# Substitutions in a nanobody against a FecR domain protein

A phenylalanine near the C-terminus of the target, a FecR protein domain-containing protein from the Parcubacteria group, offered an aromatic surface to the 121-residue nanobody studied here. All structures and outcomes were computed, and none was measured experimentally. Numbering is sequential along each chain, without an antibody scheme.

Target sequence: MKESSVIIFATTTVLNIKSELKAQQKISILPGQNVKFDDLRINFQDKKPIEFGKNSFFNFKLLAPKAEVHVGEATTLRGQILAKKIKIEKVSVLGKEEFLVKDGDSEKIVEDQGLKFIVNEIIILFAEEATSIDVQNTVFPFGGSIIGIIPQPKIYKIEVQTTTVSELNNIIFQLRNSGNPLIIAVTQNFVE

Starting nanobody: QVQLQESGGGVVGPGGSLRLACAFSGRTSSVFVVAWFRQTPGEERDFVAAIALGDGFTSYGDFVEGRFTITRDNAKNTVNLQMNFLKPEDTADYYCAALAYDEDNELEFYWGQGTQVTVSS

That phenylalanine, target F190, initially met binder F32 and Y101. Binder F109 lay against target L125, P153 and I155, while CDR2 engaged target R176 and I184. Each variant was built on, and compared with, the best design so far, termed the current lead.

## D55->L/Y101->F

D55->L/Y101->F underperformed in silico and could not be placed reliably. In CDR2, D55 had formed a salt bridge with target R176; in CDR3, Y101 had hydrogen-bonded to target N189 and the F190 backbone. Both replacements removed polar groups, so either could have been responsible.

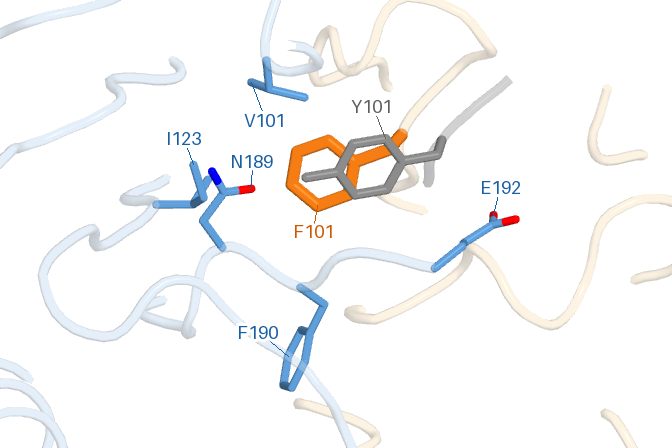
Y101->F laid onto the earlier pose near target N189 and F190, with the old side chain gray, the new one orange and target residues blue. Only one of the repeated predictions is pictured each time, with dashes for its possible hydrogen bonds; only those that persist from model to model count as bonds in the text.

## R27->Y/F57->D

R27->Y/F57->D ranked about level with the current lead and was not kept. CDR1 lost the salt bridge from R27 to target E192, while D57 in CDR2 preserved contact with target R176 and added a salt bridge there. The loss and gain may have cancelled.

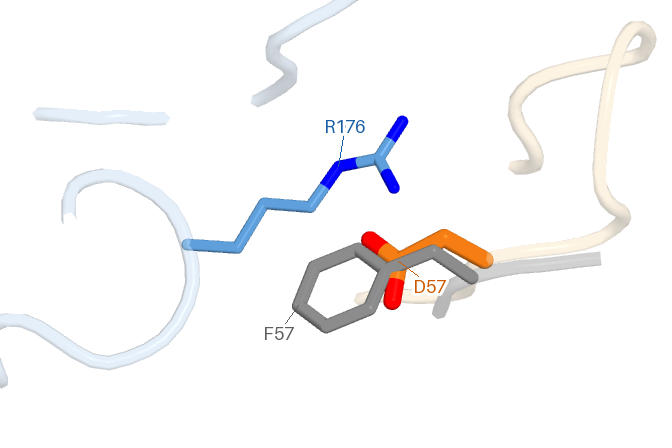
F57->D beside target R176.

## S59->A/F109->H

Computed binding went down with S59->A/F109->H, and no dependable pose emerged. Alanine lacked the hydroxyl with which S59 could hydrogen-bond to the target I184 backbone, and histidine brought polarity to the CDR3 position facing target L125, P153 and I155. Their effects could not be separated.

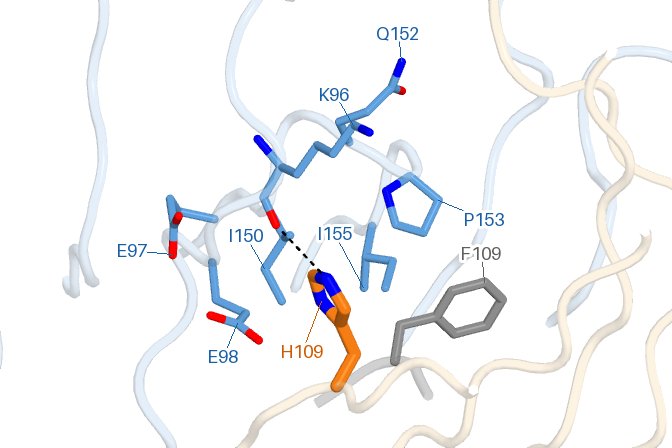
F109->H with target I150, P153 and I155.

## F57->Y/Y101->F

F57->Y/Y101->F scored below the current lead, with an uncertain binding mode. A hydroxyl was added to the ring that had rested on target R176 and removed from the residue bonding to target N189 and F190. The recurrence of F101 cast suspicion on it without isolating it.

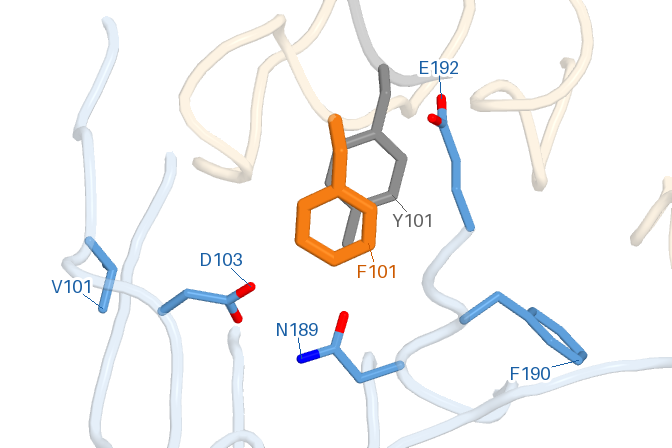
Y101->F near target N189, F190 and E192.

## E106->D

E106->D left computed binding essentially unchanged and was not retained. This CDR3 glutamate had paired with target K61 and touched target L100. The shorter aspartate paired with target K87 in a shifted pose, apparently exchanging one lysine for another without benefit.

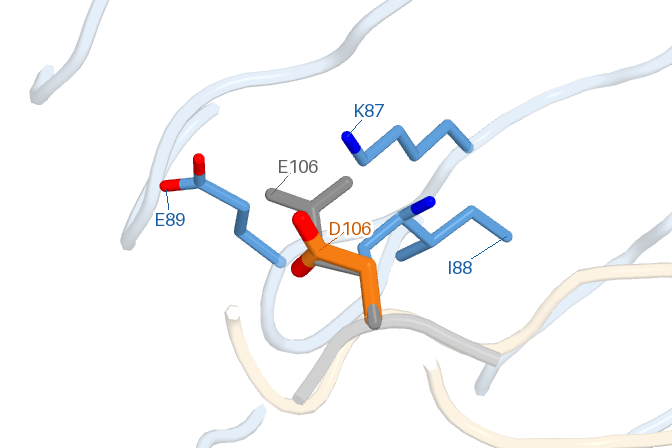
E106->D near target K87, with the old binder laid onto the new pose.

## F32->L/F109->D

F32->L/F109->D ranked lower, and its placement was unreliable. It removed the CDR1 ring touching target F190 and put a charge where F109 had met target L125, P153 and I155. Burying a carboxylate is generally costly, although the smaller L32 may also have contributed.

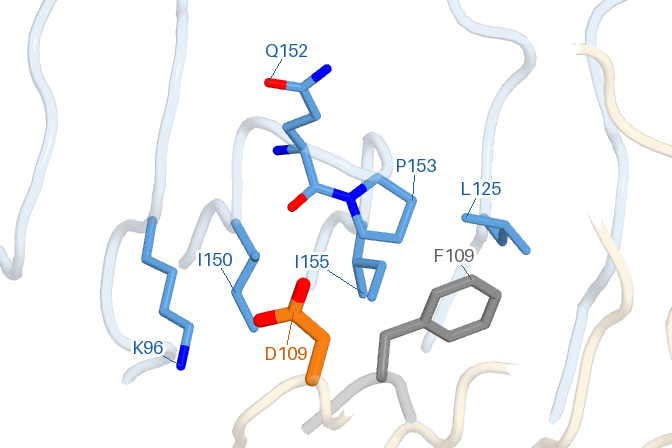
F109->D with target L125, P153 and I155.

## R27->K/F57->E

R27->K/F57->E underperformed in silico, yielding no trustworthy pose. Lysine preserved the charge that had paired with target E192, and glutamate could in principle have paired with target R176, as D57 had. The contacts did not explain the decline.

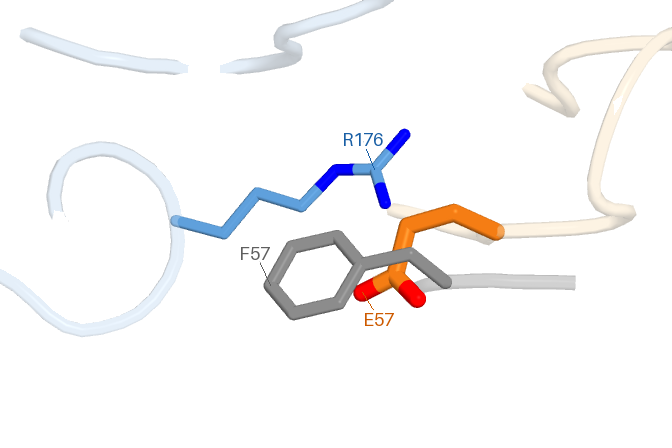
F57->E beside target R176.

## S59->L/L107->I

With S59->L/L107->I, computed binding fell and the pose was unresolved. Leucine replaced the small serine bonded to the target I184 backbone, while isoleucine moved the branch point of a CDR3 side chain touching target V101. Either change in shape might have disturbed the fit.

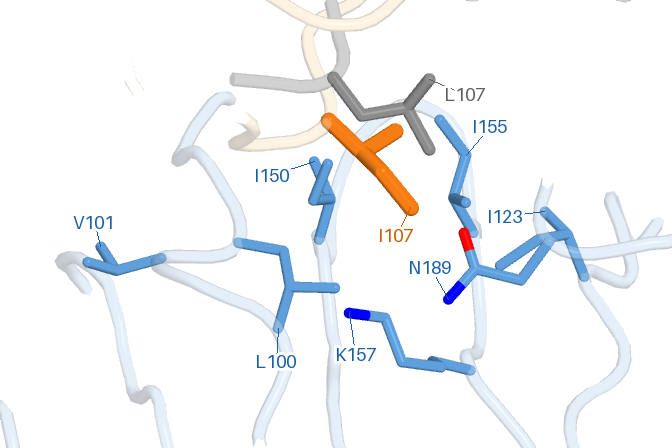
L107->I with target V101, I123 and I150.

## G54->M/Y101->K

G54->M/Y101->K ranked far higher and became the current lead. Where G54 in CDR2 had only grazed target L115, methionine reached both L115 and F190, plausibly filling an empty hydrophobic space. K101 gave up the tyrosine's packing against target F190 but kept the hydrogen bonds to N189 and the F190 backbone. Binder N105 also gained contact with target V191 and a hydrogen bond to the E192 backbone. Neither substitution could be credited alone.

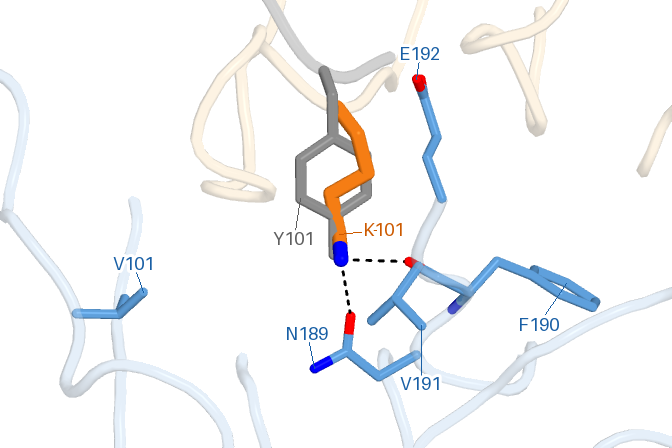
Y101->K beside target N189 and F190.

## D55->K/F57->L

D55->K/F57->L scored far below the current lead and lacked a credible pose. Both original residues had engaged target R176, D55 by charge and F57 by packing. Placing a positive charge near the arginine while removing the ring probably undermined this site.

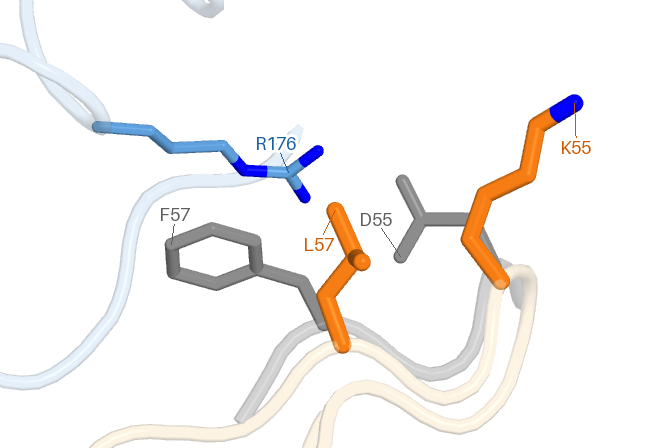
D55->K/F57->L laid onto the earlier pose at target R176.

## E106->D/E108->G

E106->D/E108->G outperformed the current lead in silico and replaced it. By this stage E106 only brushed target V101, and E108 had no stable partner. D106 formed a salt bridge with target K102, while G108 lay lightly against target L100 and I150. Binder F32 gained target N189, although N105 lost its new contacts. E106->D had been neutral in the starting design, so the gain may have depended on the glycine or the altered background.

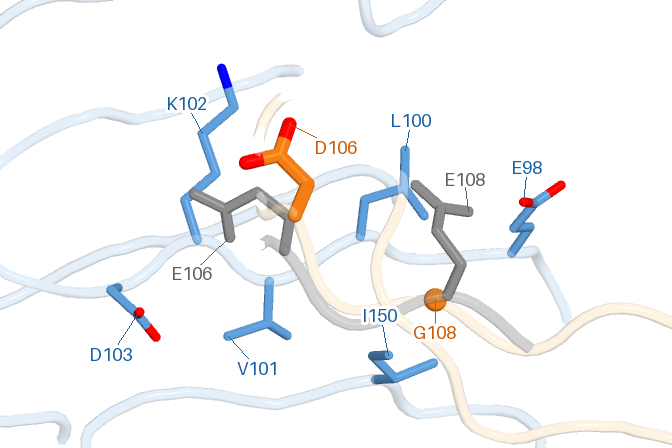
E106->D/E108->G near target L100, K102 and I150.

## F109->I

F109->I lowered computed binding. Both side chains touched target P153 and I155, so the contacts alone did not explain the loss. A broad, flat ring may have covered this patch better than a branched aliphatic group.

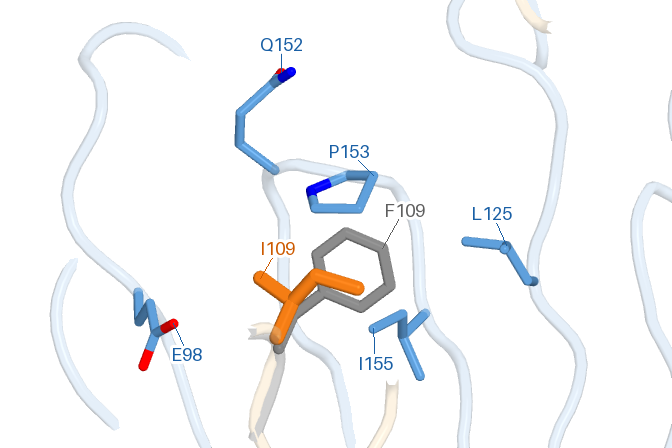
F109->I with target P153 and I155.

## S30->L

Computed binding went up with S30->L, which was carried forward. The CDR1 serine had scarcely reached target E192, whereas leucine lay against F190, V191 and E192. Binder L107 also gained target I150. The larger nonpolar side chain probably helped by covering more of the target's C-terminal loop.

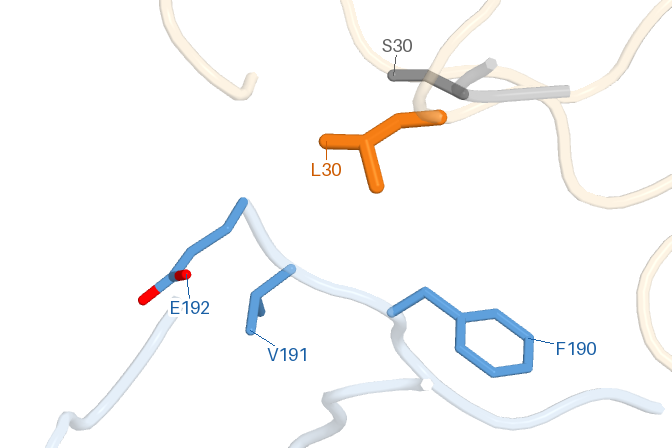
S30->L with target F190, V191 and E192.

## L30->H

L30->H ranked below the current lead. Histidine kept contact with target E192 but lost F190 and V191, supporting a preference for hydrophobic packing here. Binder F32 also lost target N189 and L107 lost target I150, although D106 gained packing against target K102.

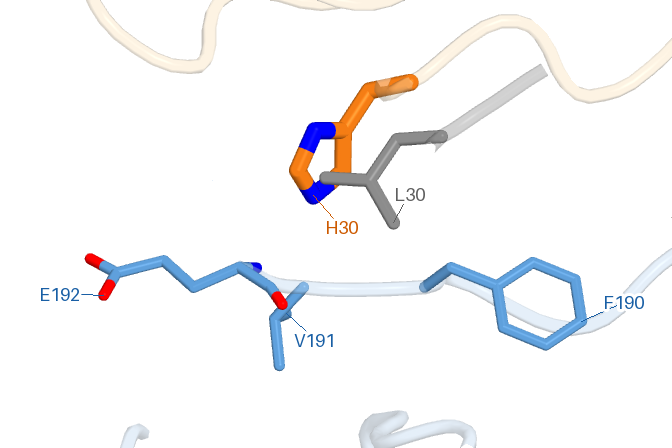
L30->H with target F190, V191 and E192.

## S59->V

S59->V made no appreciable difference in silico, and serine was retained. Valine exchanged the hydrogen bond to the target I184 backbone for nonpolar contact with the same residue, suggesting that this bond was replaceable.

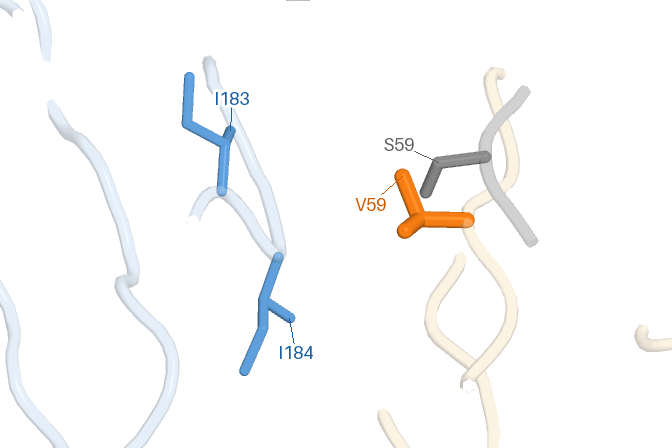
S59->V beside target I183 and I184.

## A52->Q/F109->V

A52->Q/F109->V scored below the current lead. In CDR2, A52 had hardly touched target R176, whereas glutamine met target A185 and hydrogen-bonded to the V186 backbone. V109 kept target P153 and I155 but exchanged L125 for I150, and binder W111 gained P153. Loss of the ring may have outweighed these additions, although Q52 was never tested alone.

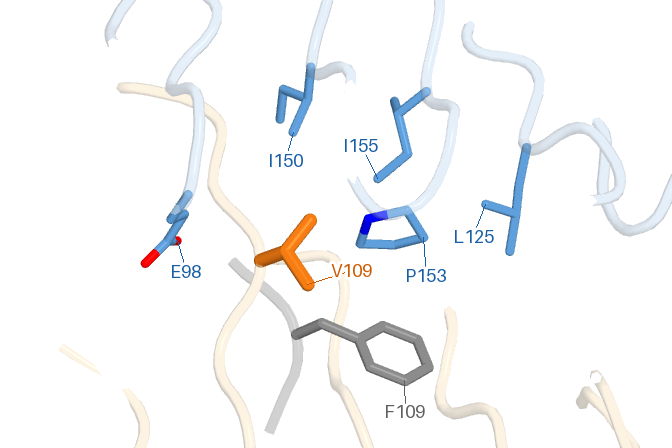
F109->V with target L125, I150, P153 and I155.

## D55->N/L107->M

D55->N/L107->M underperformed in silico. Neutral N55 lost the salt bridge to target R176, and M107 kept target I123 but lost I150. The pose shifted: binder V33, A35 and F37 gained target I155, P153 and Q152, respectively, while binder F32, V33 and F47 lost target N189, A185 and I184. Either substitution could have caused the movement.

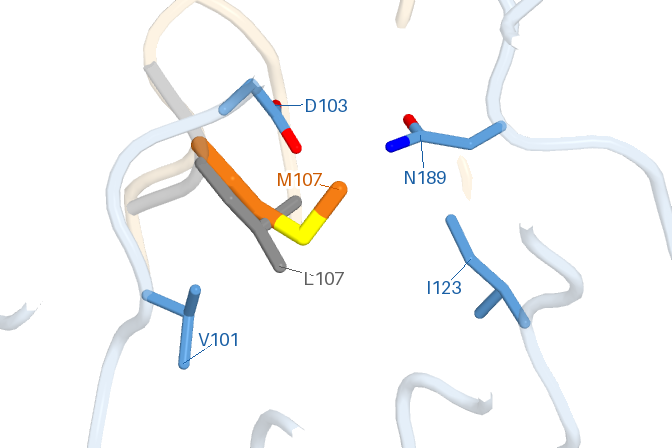
L107->M near target I123 and N189, with the old binder laid onto the new pose.

## K101->F

K101->F ranked far lower than the current lead. Lysine had hydrogen-bonded to target N189 and the F190 backbone, whereas phenylalanine made only glancing contact with them. Since tyrosine had also formed these bonds and every F101 variant had declined, the position appeared to need a hydrogen-bond donor.

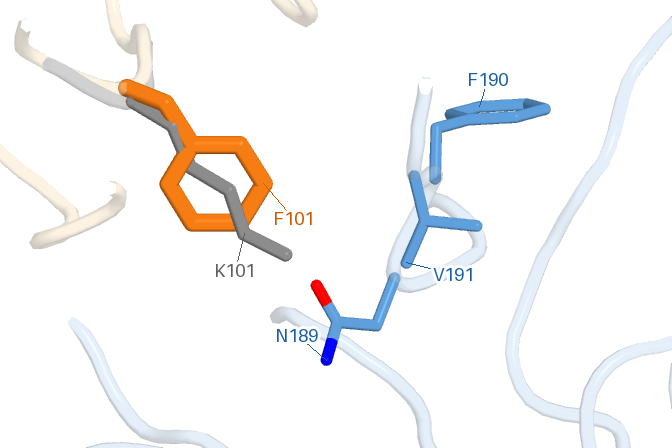
K101->F beside target N189, F190 and V191.

## What the predictions favored at this target

The best design combined S30->L/G54->M/Y101->K/E106->D/E108->G. It ranked far above the starting nanobody and had a confidently predicted interface.

Final nanobody: QVQLQESGGGVVGPGGSLRLACAFSGRTSLVFVVAWFRQTPGEERDFVAAIALMDGFTSYGDFVEGRFTITRDNAKNTVNLQMNFLKPEDTADYYCAALAKDEDNDLGFYWGQGTQVTVSS

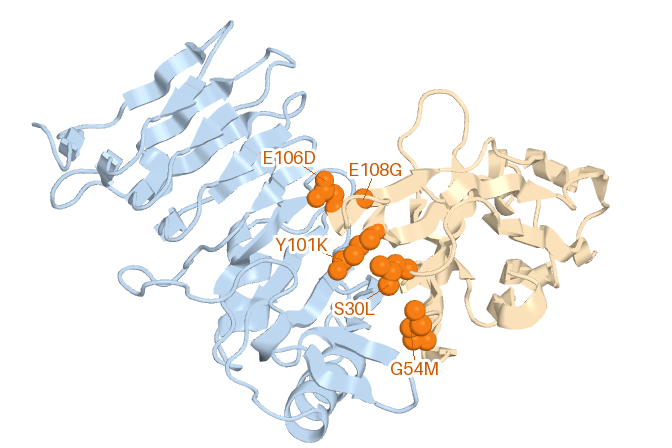
The final complex, with the target pale blue, the binder pale orange and side chains differing from the start as orange spheres.

The predictions favored nonpolar side chains around target F190, supplied by binder L30, F32 and M54, together with a donor at binder position 101 for target N189 and the F190 backbone. Binder F109 covered target L125, P153 and I155, with L107 nearby on target I123 and I150. At target R176, the favored arrangement was acidic D55 beside aromatic F57, although D55 was only ever replaced alongside another substitution. Binder position 59 accepted serine or valine against target I184.

The clearest choices to avoid were phenylalanine at binder position 101, histidine at 30 and isoleucine at 109. More tentatively, the predictions disfavored any other loss of the F109 ring and removal of the negative charge at binder position 55.